User: The target is a bacterial RNA 2',3'-cyclic phosphodiesterase: MRLFVGLRPSGEFRAALSLLQSRLQSAGIAARYLDPSNLHLTLAFIGEWPENVAGMLPAVDHPFSLQLSRVGVFPEAKVIWAGVRESGALNQLAERVRNNLEKSGVPFDPKPFVPHITLGRKPVIPAGLVFSEITVPPAAMTVSDVFLYRSDRKENGMVYSVIGSGSGKPAEECTADNPDSKPENV

The starting minibinder is: MSEFAGESPAERFRKHLKYFLRFMQVYLKQNGIKPSDVDEELLEEIYQKFLKMMEDREKYSYEDNI

Predicted starting complex, target first:
Amino acid sequence: MRLFVGLRPSGEFRAALSLLQSRLQSAGIAARYLDPSNLHLTLAFIGEWPENVAGMLPAVDHPFSLQLSRVGVFPEAKVIWAGVRESGALNQLAERVRNNLEKSGVPFDPKPFVPHITLGRKPVIPAGLVFSEITVPPAAMTVSDVFLYRSDRKENGMVYSVIGSGSGKPAEECTADNPDSKPENV
Amino acid sequence: MSEFAGESPAERFRKHLKYFLRFMQVYLKQNGIKPSDVDEELLEEIYQKFLKMMEDREKYSYEDNI
């Protein structure tokens, strides 16, 4: 199984991210935009691993606010992303997830945690574009759980499915995440 | 491999061993194999499967990690 641990956007937060994708496209930024059902904030990337590790995930004892901030690009990784406002609680949560995986003998990508939500891949940025002129919808969500995702390549593209959570309760079925979404190619 | 960048050789080896021991524990459980039934040939086979999986993780990690 190809695994990662992440935050799942709430319905309203996801709608704001989807609106932001539309605004970027209208600004002339061509990209392979992710299906809104696949939008997530990665806390730890595990990669190929043979077991469901949801039992190793921490609970979120003190829920906190996640606030949408700005648009950015990682030029080397060729992704356009939404940022979130700086949060000590978010950084501590990512650290707890990574420490629990390390303690349990589960390998993960050791690159420093840089919180972001990938909106699209292989963006083509028009010359003279000013990102600060693209209005980011105000949005916030409560972080109250962490999710174990399985990444699958389907005939219609990548599908990210929740297969467990840090709370162990009440995980909704992945059918709510539309398993047959149009492809976001990686 | 790239997950161990910036660590001493001894630290990289200790992590590699820890990951292999976890992988082997999971493998034995999923295949219904008792630890007492693991001979040298089976251990080598499990280790080669682990190495293959770790190699494949490095090959594709960048695309999904962002």

Every structure and effect discussed here is computed, and none comes from a binding measurement.

The first trial is M53I, in the binder's second helix, where methionine rests against target E48 and W49. What happens?

Advisor: The substitution is predicted to stabilize the complex, so it enters the running best. I53 keeps E48 but loses W49, while binder R57 trades packing on target E48 for F108. These contacts don't clearly explain the gain, though a less flexible side chain may cost less to immobilize.

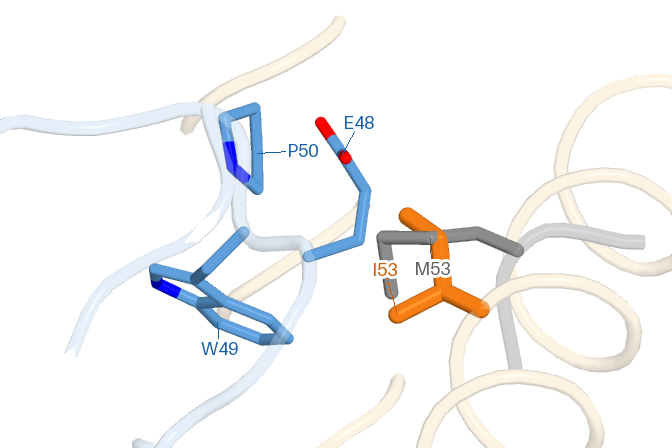
M53I near target E48, W49 and P50, with the old side chain gray, the new one orange and target residues blue. Throughout, dashed lines are the polar contacts of just the one model drawn; the text counts only contacts that most of the models share.

User: What about F23Y+R57M+Y60N? Binder F23 touches target W49 and P50, R57 contacts I46 and P107 and hydrogen-bonds to F108's backbone, and Y60 grazes R2.

Advisor: Predicted binding is essentially unchanged, and the running best stays. Y23 keeps the same partners, M57 lies against target F45, I46 and F108, and N60 remains marginal. New nonpolar packing may offset the lost hydrogen bond.

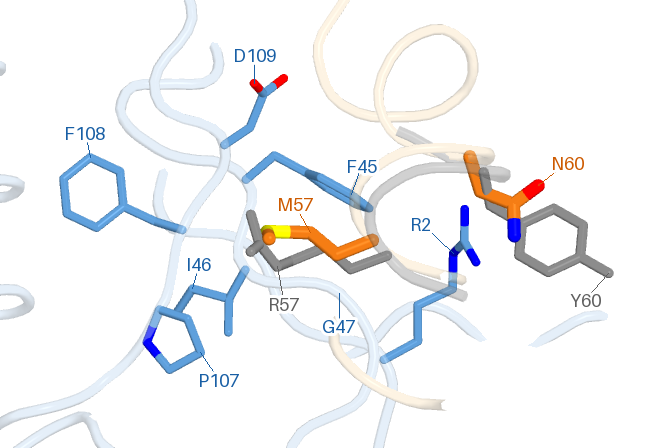
R57M and Y60N with target R2, F45, I46, P107 and F108.

User: Next is I53V, where the binder's isoleucine touches target E48.

Advisor: The calculation disfavors it, so I53 stays. Valine still reaches E48, but on the binder's first helix, Y19 loses its hold on target E102 and K18 stops packing there. The shorter side chain may subtly change how the binder sits.

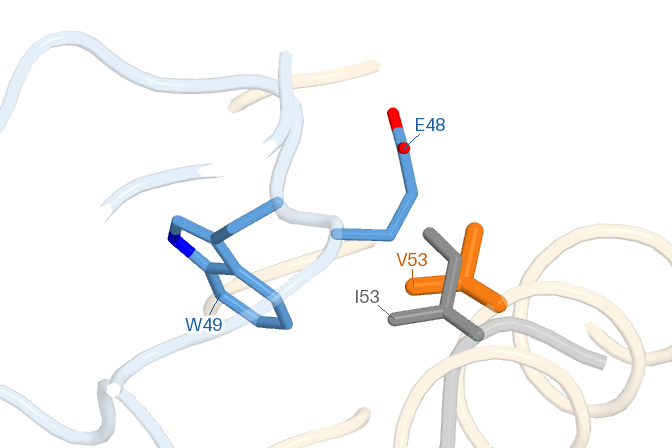
I53V beside target E48 and W49.

User: And F50V? This second-helix phenylalanine only brushes target W49.

Advisor: It is expected to reduce affinity and is dropped. V50 has no lasting target contact, and binder M54 loses target P107. F50 may mainly support the binder's own helices, a job a small side chain would do less well.

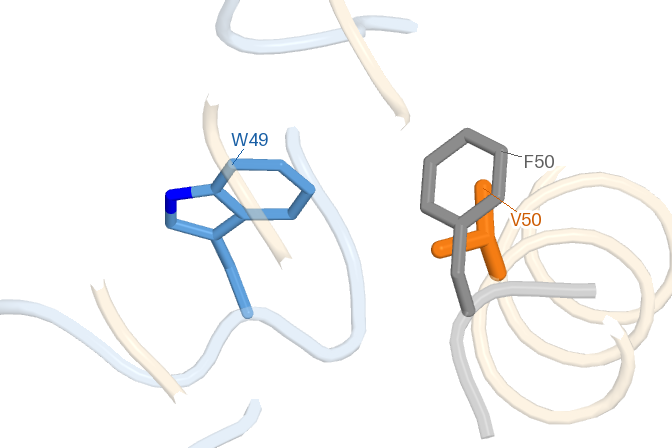
F50V near target W49.

User: How does R22S fare? In the first helix, this arginine lies against target W49 and G105 and forms a salt bridge with E51.

Advisor: Predicted binding is reduced, so R22 remains. Serine still touches W49 and G105 and adds a hydrogen bond to G105's backbone. That apparently cannot replace the charge pairing with E51.

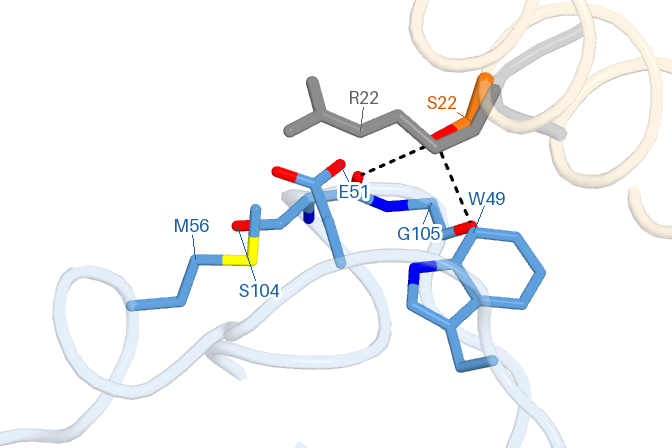
R22S with target W49, E51 and G105.

User: Consider K18I+Y19V+R57L. Binder K18 forms a salt bridge and a backbone hydrogen bond with target E102. Y19 hydrogen-bonds to E102 and covers G105 through P107, while R57 touches I46, P107 and F108.

Advisor: The combination is predicted to destabilize the complex and is set aside. I18 only skims target G105, V19 touches W49, G105 and P107, and L57 meets F45 and P107 through D109. Losing the original bonds to E102 is a plausible cause, despite a new salt bridge from binder K15, but no substitution is isolated.

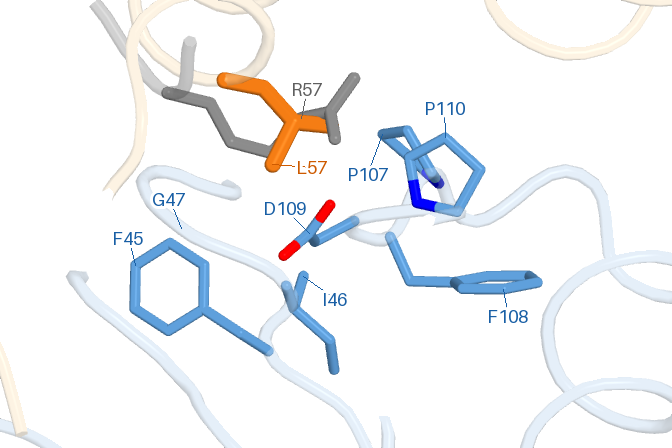
R57L with target F45, P107, F108 and D109.

User: What of R57E+Y62R+D64I? Binder R57 still has those contacts. In the tail, Y62 grazes target K111 and D64 forms a salt bridge with R2.

Advisor: This set is disfavored by the calculation and is not kept. E57 hardly reaches target F45, I46 and G47, and neither R62 nor I64 holds a contact. The lost salt bridge and weaker packing at 57 could both contribute.

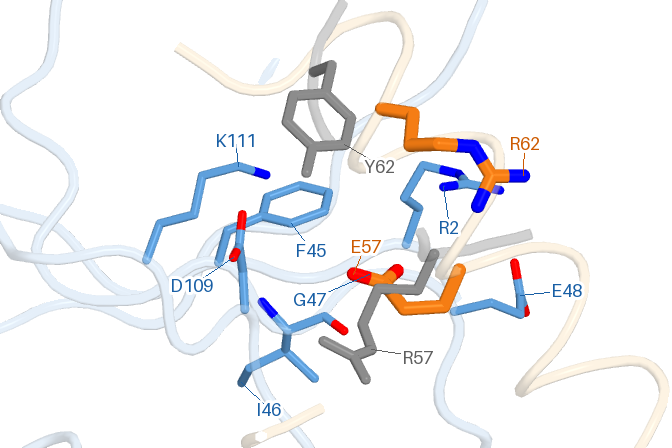
R57E and Y62R with target R2, F45, I46, G47 and K111.

User: Does F50L matter, given the binder phenylalanine's faint contact with target W49?

Advisor: Predicted binding is about the same, and F50 stays. Leucine also just brushes W49. Taken with the valine result, this suggests the position needs nonpolar bulk but not necessarily a ring.

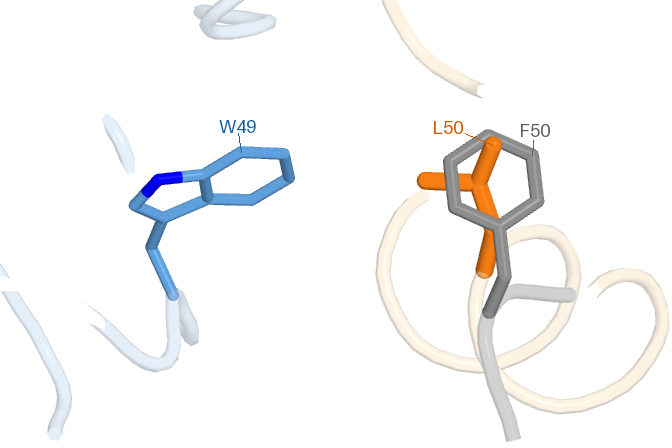
F50L near target W49.

User: Now S2K+I53L+R57N. Binder S2 has no stable target contact, I53 touches target E48, and R57 sits on I46, P107 and F108, bonding to the F108 backbone.

Advisor: Together they are expected to enhance affinity, and all three join the running best. L53 reaches both target E48 and W49. N57 lies against G47 and E48 and hydrogen-bonds to E48's backbone, while K2 makes no lasting contact. Leucine and a short amide may suit this stretch of the target, though the credit cannot be divided.

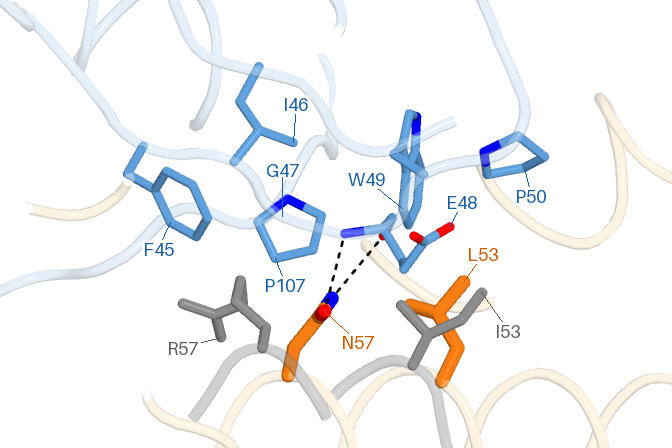
I53L and R57N with target I46, G47, E48, W49 and P107.

User: What does K18R do? The binder's lysine touches target E102 and G105, with a salt bridge and a backbone hydrogen bond to E102.

Advisor: The calculation shows no real preference, so K18 is retained. Arginine keeps the salt bridge and G105 contact but loses the backbone bond. Positive charge seems to matter more than which residue supplies it.

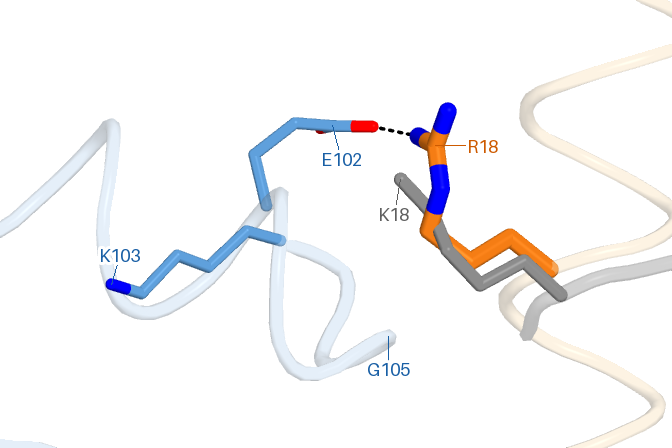
K18R with target E102, K103 and G105.

User: And E3L+K18R+M24Y? Binder K18 pairs with target E102 as before, while E3 and M24 have no persistent target contacts.

Advisor: Again predicted binding is unchanged, as is the running best. R18 pairs with target E102 and touches G105, while L3 and Y24 stay off the interface, which probably explains why they add nothing.

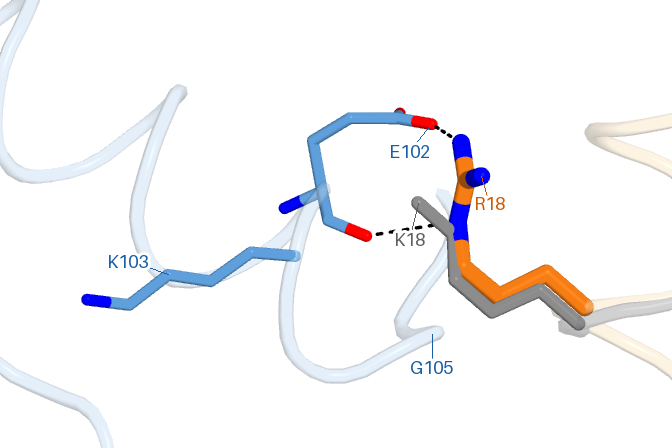
K18R, from the combined trial, beside target E102 and G105.

User: Next, V26K. This first-helix valine nestles against target P50 and E51.

Advisor: It is predicted to destabilize the complex severely and is discarded. K26 touches E51 without forming a salt bridge, and the P50 contact disappears. A compact nonpolar side chain probably fits against the proline ring much better than a long charged one, even with a glutamate nearby.

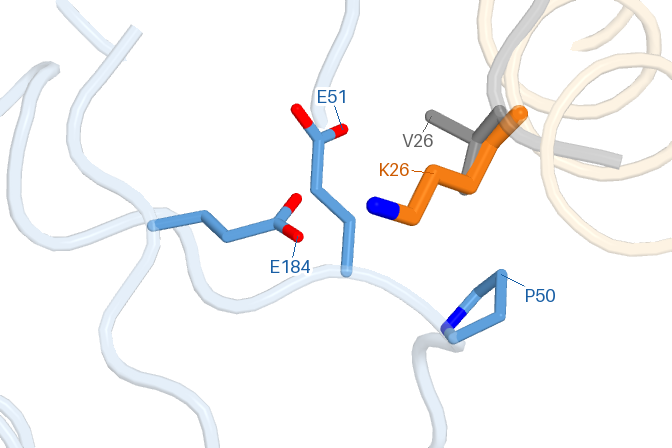
V26K with target P50 and E51.

User: How about R22G+N57Q+N65F? Binder R22 contacts target W49, E51 and G105, and N57 bonds to E48's backbone. N65 touches F45 and hydrogen-bonds to D109.

Advisor: Predicted binding is sharply reduced, and none is carried forward. The calculation cannot place this binder reliably, so its new contacts are unknown. Glycine removes the group that paired with target E51 and may loosen the helix, while phenylalanine cannot reproduce the D109 hydrogen bond. Individual effects remain uncertain.

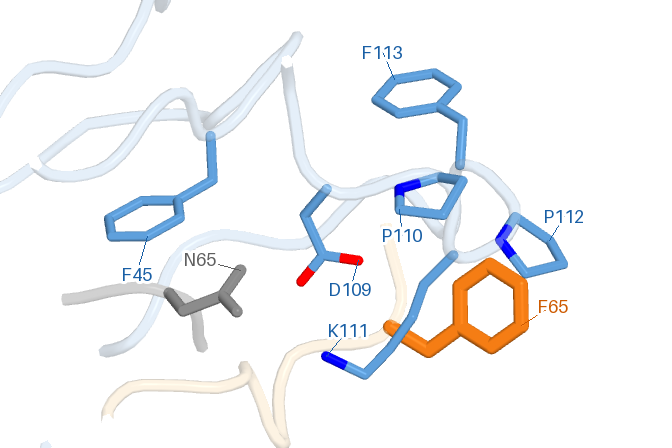
N65F laid onto the earlier design's pose, near target F45, D109 and P110.

User: What happens with R22F+V26H+Y62D? Binder R22 and V26 together cover target W49, P50, E51 and G105, while Y62 now has no steady partner.

Advisor: The calculation strongly disfavors them, leaving the running best intact. No dependable binding arrangement emerges, so contacts cannot explain the result. Earlier single substitutions at binder positions 22 and 26 make those the likelier culprits.

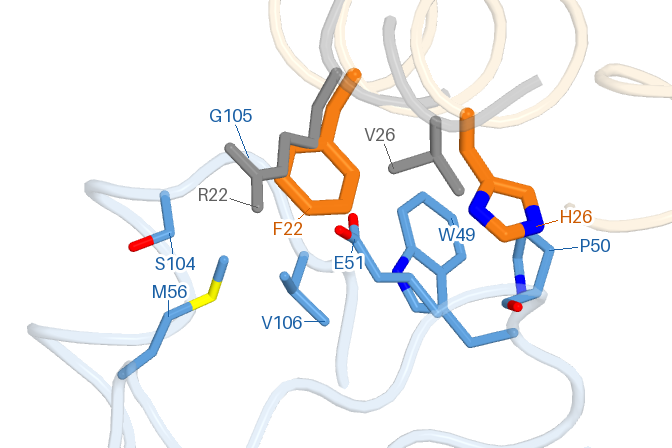
R22F and V26H with target W49, P50, E51 and G105.

User: And D56K, where the second-helix aspartate makes no regular contact with the target?

Advisor: No appreciable change in affinity is expected, so D56 stays. K56 gains a salt bridge with target E48, but binder I66 loses its backbone hydrogen bond to target R121. These may cancel, or an exposed salt bridge may simply add little.

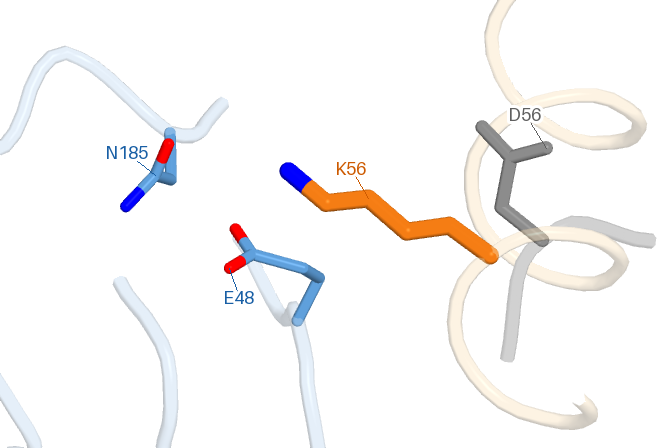
D56K near target E48.

User: Which design is best overall?

Advisor: The one carrying S2K+M53L+R57N relative to the start. Its predicted binding is improved, and its interface is modelled with confidence.

Its sequence is: MKEFAGESPAERFRKHLKYFLRFMQVYLKQNGIKPSDVDEELLEEIYQKFLKLMEDNEKYSYEDNI

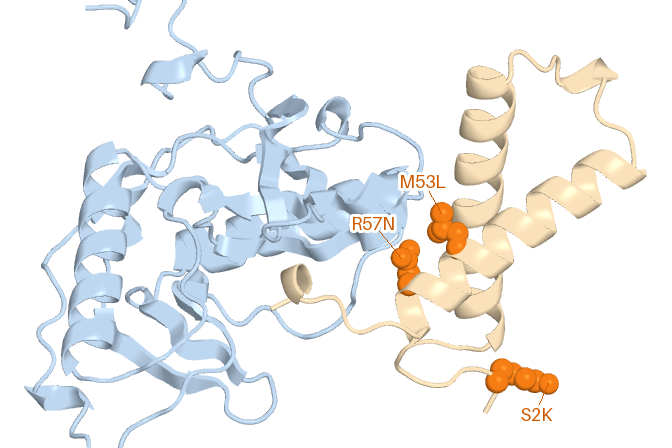
The final complex, with the target pale blue, the binder pale orange and side chains that differ from the start as orange spheres.

User: So what does this target want from a binder?

Advisor: On the binder's first helix, the predictions favor arginine at 22 for target E51 and a compact nonpolar residue at 26 for P50. Lysine or arginine serves at 18, opposite target E102. Binder Y19 also bonds to E102, and an aromatic residue at 23 covers target W49 and P50, though neither position is tested alone.

On the second helix, they favor nonpolar bulk at 50 and isoleucine or leucine at 53. Leucine accompanies binder N57, whose amide bonds to the target's E48 backbone. In the tail, binder D64 and N65 pair with target R2 and D109, and I66 rests on A77 and V79, though their separate contributions are unknown.

The predictions argue against valine at binder positions 50 or 53, lysine at 26, giving up R22, and stripping the polar groups that face target E102.